# Fitting a minibinder to the helical face of an algal TCTP protein

A lone methionine sits among lysines at the binding site of this target, a TCTP domain-containing protein from Chlorophyta. The binder is a helical protein of 84 residues.

Target sequence: MLIYTDLLTGDEMIADSYDLKEVEDAFFFEVEGSWVTVGDVDVDIGANPSAEEADEGTESTSRKVVDVVDSFRLVEQSGYDKKSFMGYIKPWLTKVVEKLPEDKQAEFKSKAQAAIKFLISKIKDLQFFSGESMDPDGTLCYAYYKEGAAQPTFLFPKYALKEQKC

Starting binder: SSEEEDDDDDDDDDDVLRELREFLAEMFLRQLFEIERRIRRADSSNSRRLRAIAREIIRFLEKFARESPDFRDEFREMMEAFQQ

A model of the two together, with the target as the first chain:
């Protein structure tokens, strides 16, 4: 299993146990998340007649989360508008370029305009997630719902991820 | 209190995208100058590799220049300086 860590912080971001599609000229990994229930409560369904009422009364011990967010302990951040996003993304571009091999630096920059334009075009509908460390200098991933979707789509900037063999 | 409707969003997109394009072009130019300095010190095999990267950067900068008339003159002047 390959875990992809943030090149900038080392935070675990995603793994190839998920279906990692490449989109925007392979600038992003695209991952479909799933709302799931986590907690202790569901095991009582077959054995306890009051489990349904206990589930509702104890739903504070079981909760709905997005699987990707829970698995990698991603932390939702405040949203951005177009101008404040530039304040984040320009330093981020610089830091990523500094850590990439030379032949990947040009490739990254050549694709970055279209990829970031895509994010800007939907910026009001994006959710922003940091890795577990919540490092302000770290890489974000982005989530949104495709038209009609019940599950969120996550975008991870592939160039800012490092493969880590487990 | 909102003064404008959708027109402000379109103007912000153009300004933001222009800012991004100019920032990336500047990053490309910095990389190109750094590669040129290293070519002067490189052996023949490393020089060949660095020149291939430089040609690819120039190709992308030419694309940016075609898409941005304001950048076109700056690009031409920088390419003339680079080739000295």
């Amino acid at each position: 299993m390959l875990i992809y860590t943030d090149l900038l912080t080392g935070d675990e971001m995603i793994a190839d146990s998920y279906d990692l599609k490449e989109v925007e000229d392979a600038f992003f990994f695209e991952v479909e998340g799933s709302w799931v229930t986590v907690g202790d409560v569901d095991v009582d369904i077959g054995a306890n007649p009051s489990a349904e009422e206990a589930d509702e009364g104890t739903e504070s011990t079981s909760r709905k989360v997005v699987d990707v967010v829970d698995s990698f302990r991603l932390v939702e951040q405040s949203g951005y508008d177009k101008k404040s996003f530039m304040g984040y993304i320009k330093p981020w571009l610089t830091k990523v370029v500094e850590k990439l091999p030379e032949d990947k630096q040009a490739e990254f920059k050549s694709k970055a305009q279209a990829a970031i334009k895509f994010l800007i075009s939907k910026i009001k509908d994006l959710q922003f997630f940091s890795g577990e460390s919540m490092d302000p200098d770290g890489t974000l991933c982005y989530a949104y719902y495709k038209e009609g979707a019940a599950q969120p789509t996550f975008l991870f900037p592939k160039y800012a991820l490092k493969e880590q063999k487990c | 209190s909102s003064e404008e409707e959708d027109d402000d969003d379109d103007d912000d997109d153009d300004d933001v995208l222009r800012e991004l394009r100019e920032f990336l072009a500047e990053m490309f130019l910095r990389q190109l100058f750094e590669i040129e300095r290293r070519i002067r010190r490189a052996d023949s095999s490393n020089s060949r590799r660095l020149r291939a990267i430089a040609r690819e950067i120039i190709r992308f900068l030419e694309k940016f220049a075609r898409e941005s008339p304001d950048f076109r003159d700056e690009f031409r002047e920088m390419m003339e300086a680079f080739q000295q």

All structures and effects of edits here are inferred by computation, and none is measured. At the start, the binder's first helix runs from target Lys82, past that methionine, Met86, to Lys109 and Glu102. Each design edits the best design so far and is compared with it.

## L24E and E67A

Can L24E with E67A be regarded as beneficial for engaging the target?

Result: No, the pair is predicted to be strongly detrimental, and no reliable binding mode emerges. Binder Leu24 nestles against target Lys109, Ala112 and Gln113, whereas binder Glu67 only grazes Gln113. Burying a charge at position 24 is the likelier problem, though neither edit is tested alone.

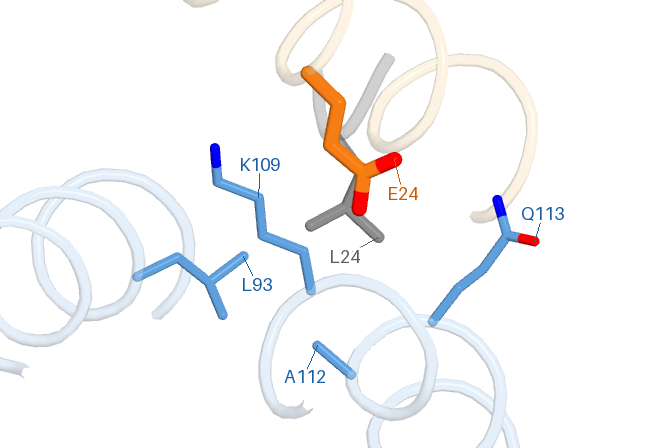
L24E beside target Leu93, Lys109, Ala112 and Gln113, with the old side chain gray, the new one orange and target residues blue. These views use one predicted model apiece and draw its polar contacts as dashes; some don't hold up in repeat predictions, and the text doesn't count them.

## F23Q

Does F23Q weaken the interaction between binder and target?

Result: Yes, it weakens the predicted interaction. The phenylalanine covers target Lys90 and Leu93. Glutamine stays against Lys90 and hydrogen-bonds to its backbone but leaves Leu93, while binder Glu19 loses target Met86. The new bond apparently cannot replace the nonpolar contact.

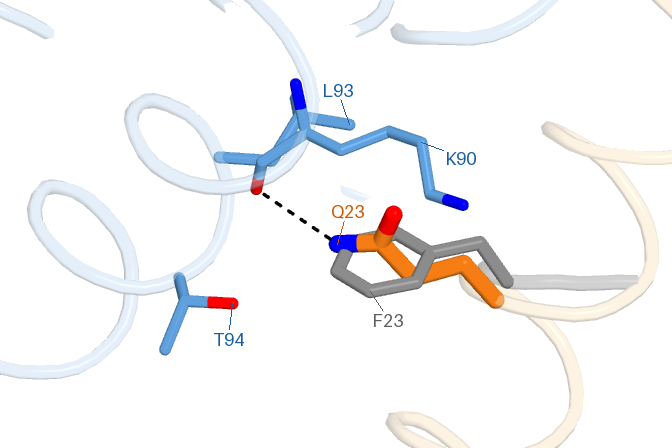
F23Q with target Lys90, Leu93 and Thr94.

## L24M, Q31H and F60L

Statement: L24M, Q31H and F60L would together impair recognition of the target. True?

Result: True, modelled recognition suffers. Binder Met24 keeps target Lys109 but loses Ala112 and Gln113. Binder His31 trades a hydrogen bond to the target's Glu102 backbone for one to Gln105. Binder Leu60 gains target Ala106 as binder Phe28 loses it. Any of these shifts could contribute.

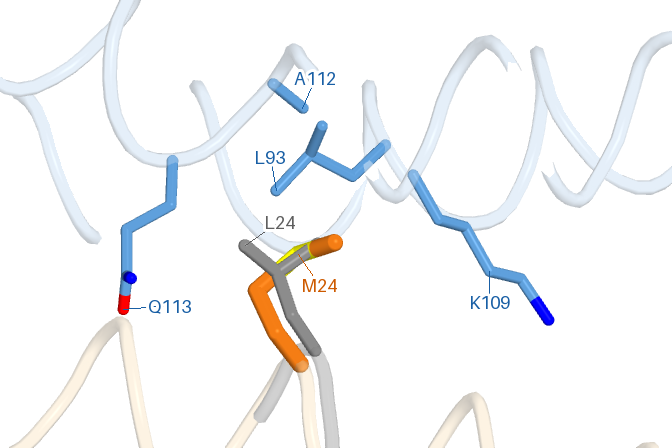
L24M with target Leu93, Lys109, Ala112 and Gln113.

## D12E, D13E and I35L

Can D12E, D13E and I35L be expected to help the binder engage?

Result: No, the set is predicted to be inconsequential. The longer binder Glu12 settles against target Lys83, and binder Glu13 reaches target Ile120 while keeping the salt bridge to Lys82. Binder Leu35 only brushes target Glu102. These extra contacts bring no evident gain.

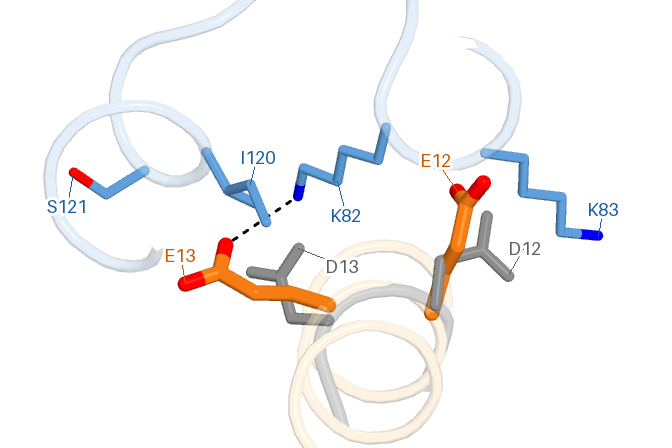
D13E and D12E with target Lys82, Lys83, Ile120 and Ser121.

## E19D and L24K

Do E19D and L24K weaken the interaction?

Result: Yes, the prediction is far weaker, with no dependable placement of the binder. E19D shortens a side chain that touches target Met86 and pairs with Lys90. L24K puts a positive charge beside target Lys109. Both charges tried at position 24 accompany large losses, suggesting a need for nonpolar character.

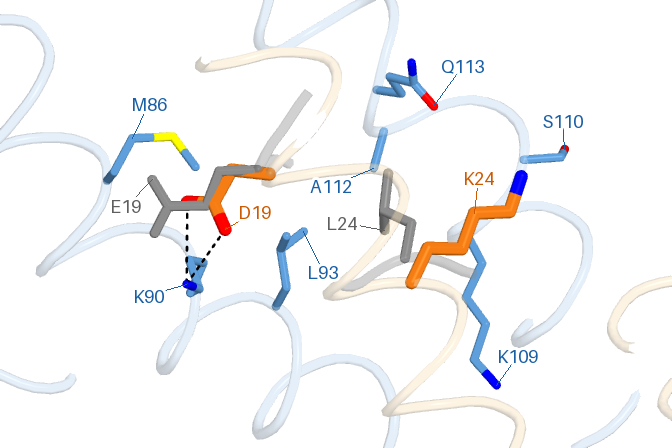
L24K and E19D with target Met86, Lys90, Leu93, Lys109, Ser110, Ala112 and Gln113.

## Q31M

Statement: Q31M would impair recognition. True?

Result: True, predicted recognition declines. The glutamine hydrogen-bonds to target Lys109 and the Glu102 backbone. Methionine makes neither bond and rests on target Ala106, while binder Leu24 loses Lys109. The amide appears to anchor this end of the helix.

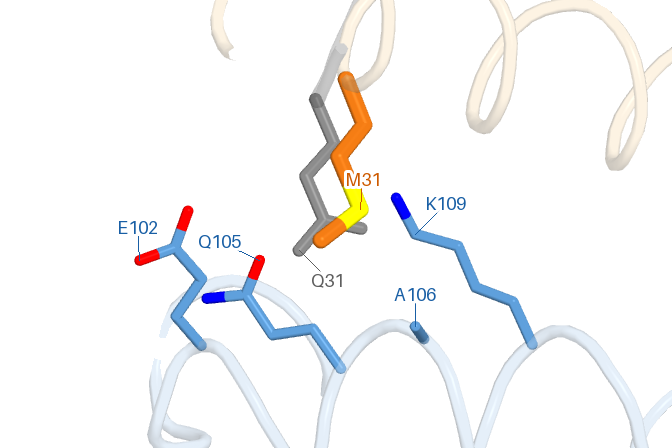
Q31M with target Glu102, Gln105, Ala106 and Lys109.

## D13F and Q31V

Can D13F with Q31V be regarded as beneficial?

Result: No, the pair is computed to be detrimental. Binder Phe13 spreads across target Lys82, Lys117, Ile120 and Ser121 but forfeits the salt bridge. Binder Val31 makes only glancing contacts, and binder Leu24 again loses target Lys109. The missing hydrogen bonds at position 31 may be explanation enough.

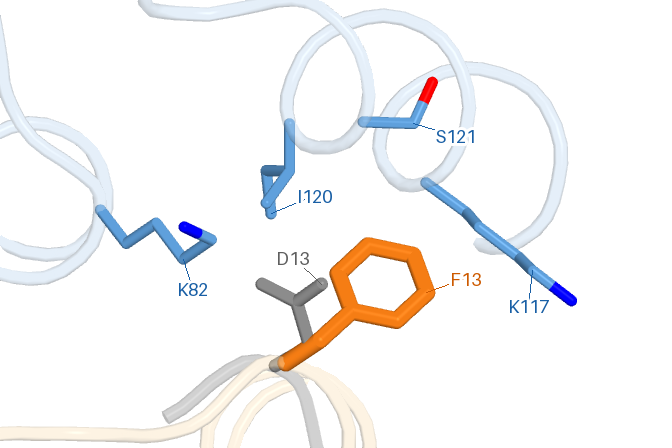
D13F with target Lys82, Lys117, Ile120 and Ser121.

## D12E

Does D12E alone weaken the interaction?

Result: No, the modelled interaction is essentially unaffected. The aspartate skims target Lys83, and the glutamate leans on Lys82 without forming a salt bridge. This position seems peripheral, and the starting binder remains the best design so far.

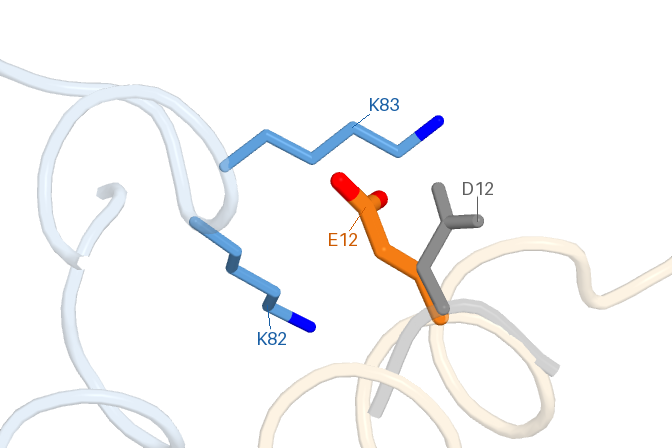
D12E with target Lys82 and Lys83.

## F28L, R49Y and E56F

Statement: F28L, R49Y and E56F would impair recognition. True?

Result: Not true; recognition is predicted to improve, and all three edits carry forward. Binder Leu28 keeps target Lys109 but gives up Ala106 and Ser110. On the second helix, binder Phe56 covers both of those and target Glu107, where glutamate made no lasting contact. Binder Tyr49 replaces a salt bridge to target Glu102 with hydrogen bonds to Asp103.

Binder Ile57 also gains target Ala106, while binder Met27 loses target Leu93. Fuller use of the second helix may explain the gain, but no edit is isolated.

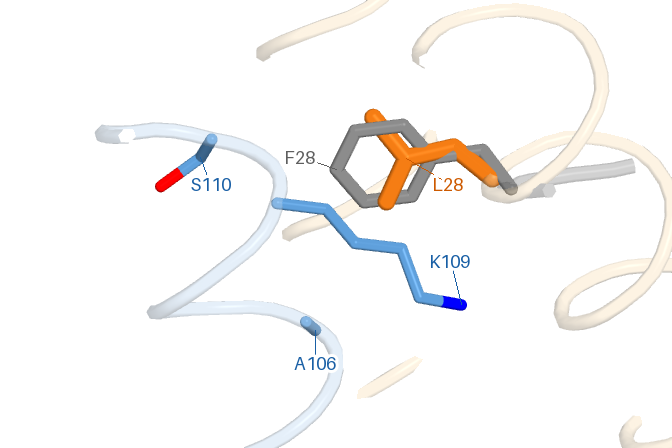
F28L with target Ala106, Lys109 and Ser110.

## F64Q

Can F64Q be regarded as beneficial for engagement?

Result: Yes, it is predicted to be beneficial and is kept. The phenylalanine hardly reaches target Gln113, whereas glutamine hydrogen-bonds to it. Binder Leu24 also picks up target Leu93. An amide probably suits this polar partner better than a loosely placed ring.

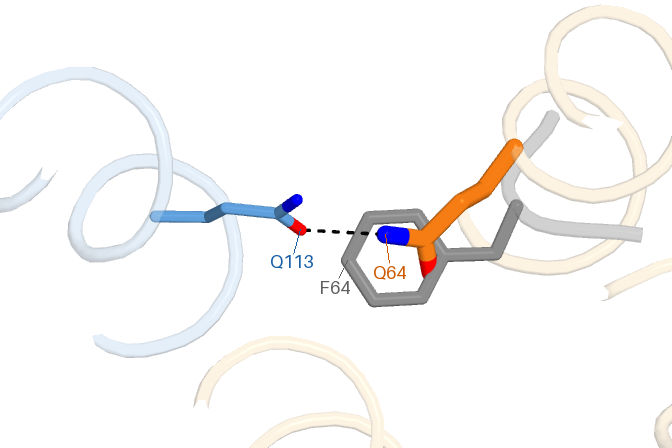
F64Q with target Gln113.

## E19D, L24I and I57S

Do E19D, L24I and I57S weaken the interaction?

Result: Yes, the computed interaction is much weaker. Binder Asp19 keeps the salt bridge to target Lys90 but loses Met86. Binder Ile24 loses target Leu93, which binder Met27 regains, and binder Ser57 scarcely meets target Ala106. Each edit thins a nonpolar contact, so the cost may be shared.

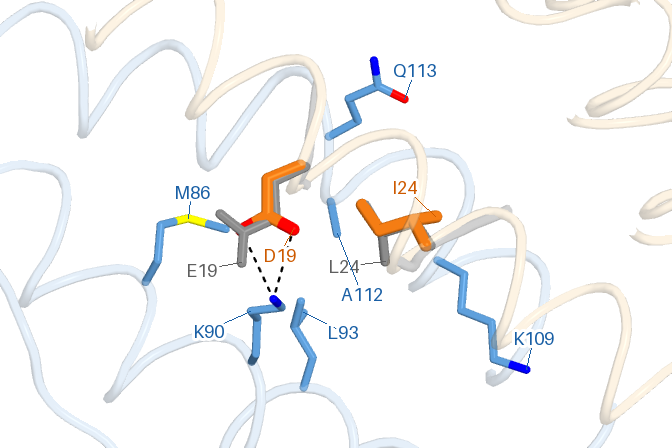
L24I and E19D with target Met86, Lys90, Leu93, Lys109, Ala112 and Gln113.

## D13N and F60H

Statement: D13N with F60H would impair recognition. True?

Result: Not true; predicted recognition stays steady, and the edits are not kept. Binder Asn13 replaces the salt bridge to target Lys82 with a hydrogen bond. Binder His60 lies against target Ser110 as phenylalanine does. Similar shapes seem to preserve both contacts.

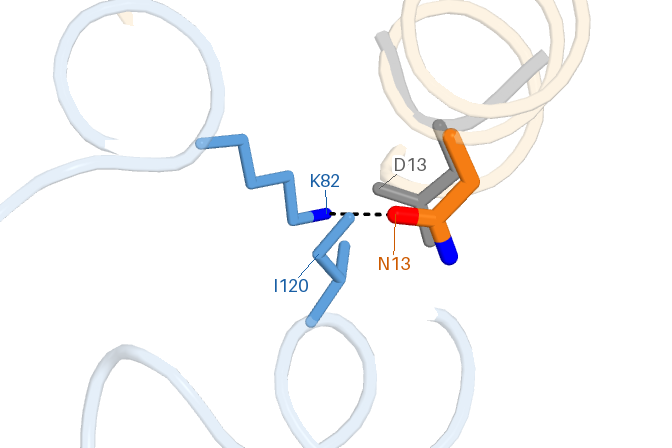
D13N with target Lys82 and Ile120.

## L28E and Q31K

Can L28E with Q31K be expected to aid engagement?

Result: No, the predicted harm is large, and no trustworthy complex emerges. Both original residues contact target Lys109. Glutamate removes a nonpolar neighbor of its stem, while lysine may repel its charged tip. The two effects cannot be separated.

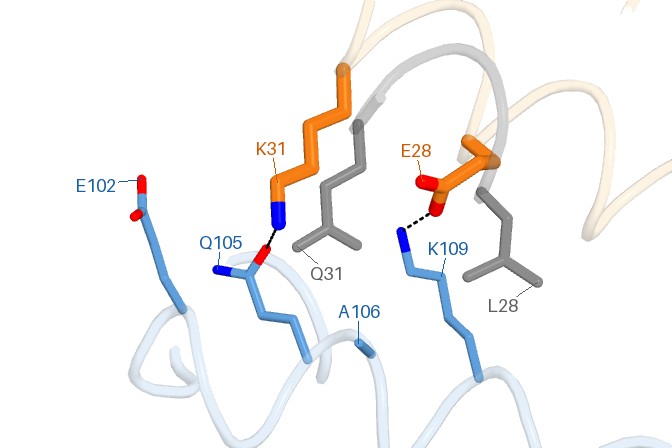
Q31K and L28E with target Glu102, Gln105, Ala106 and Lys109.

## L28Q

Does L28Q weaken the interaction?

Result: Yes, it greatly weakens the modelled interaction. Glutamine still touches target Lys109, but binder Leu24 loses that lysine and binder Met27 loses its backbone hydrogen bond to it. Farther away, binder Val16 loses target Lys82, although Met27 regains target Leu93. A nonpolar residue at position 28 appears to help seat the whole helix.

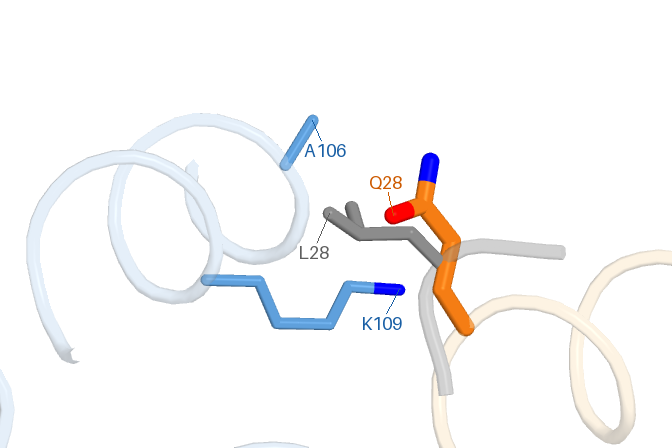
L28Q with target Ala106 and Lys109.

## V16M, L20G and F56Q

Statement: V16M, L20G and F56Q would impair recognition. True?

Result: True, predicted recognition falls sharply, and the binder sits differently. Binder Met16 loses target Lys82 and Met86. Binder Gly20 has no side chain to meet target Met86, Gln113 and Ile116, and glycine also tends to destabilize helices. Binder Gln56 ends up at target Ser133 and Met134. The combined loss of nonpolar anchors plausibly explains the move.

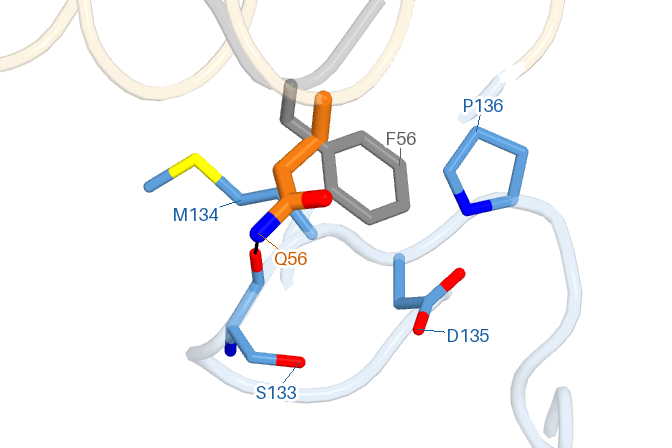
F56Q with target Ser133, Met134, Asp135 and Pro136, with the old binder overlaid on the new pose.

## D13E and F75L

Can D13E with F75L be regarded as beneficial?

Result: Yes, the pair is predicted to be beneficial and is kept. Binder Glu13 retains the salt bridge to target Lys82 and adds Ile120. Position 75, on the binder's third helix, makes no lasting target contact before or after. D13E was earlier part of a neutral set, so the contacts do not fully explain this gain.

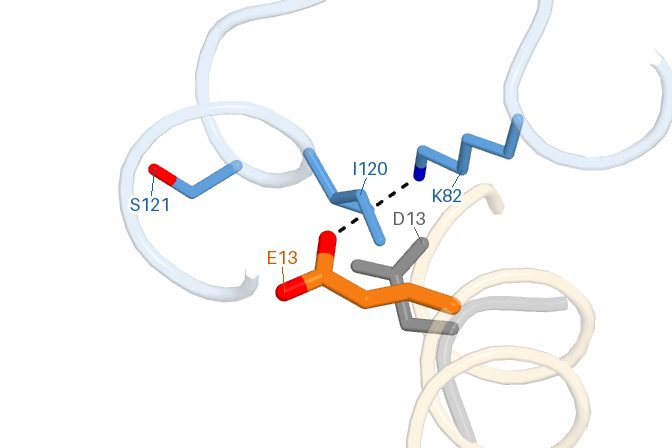
D13E with target Lys82, Ile120 and Ser121.

## What this target wants from a binder

The best design overall carries D13E, F28L, R49Y, E56F, F64Q and F75L. It ranks far above the start, with a confidently predicted interface.

Final binder: SSEEEDDDDDDDEDDVLRELREFLAEMLLRQLFEIERRIRRADSSNSRYLRAIARFIIRFLEKQARESPDFRDELREMMEAFQQ

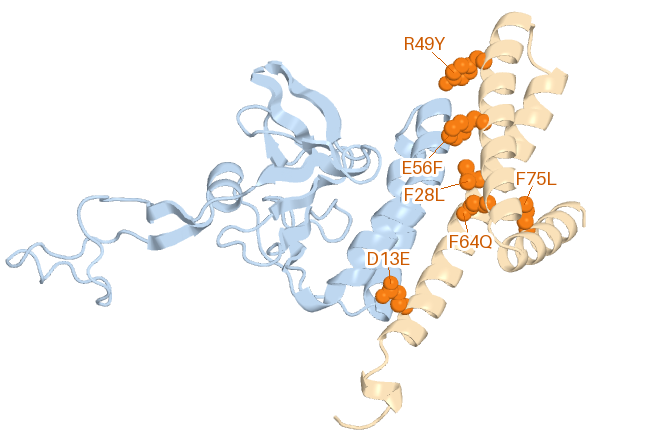
The final complex, with the target pale blue, the binder pale orange and the changed side chains as orange spheres.

The predictions favor a nonpolar stripe on the binder's first helix, made of Val16, Leu20, Phe23, Leu24, Met27 and Leu28. It covers target Met86, Leu93, Val97, Ile116 and nearby lysine stems. Binder Asp9, Glu13, Glu19 and Arg38 add salt bridges, while binder Gln31 hydrogen-bonds to target Glu102 and Lys109.

On the binder's second helix, they favor Tyr49 at target Asp103, nonpolar Phe56 and Ile57 over target Ala106, and Gln64 at target Gln113. Binder positions 12, 13 and 60 appear to tolerate conservative changes.

The predictions argue against polar residues at binder positions 23 and 28 and against replacing Gln31. From combined edits only, they also argue against replacing Leu24, especially with a charge, and against shrinking the binder's Glu19, Leu20 or Ile57.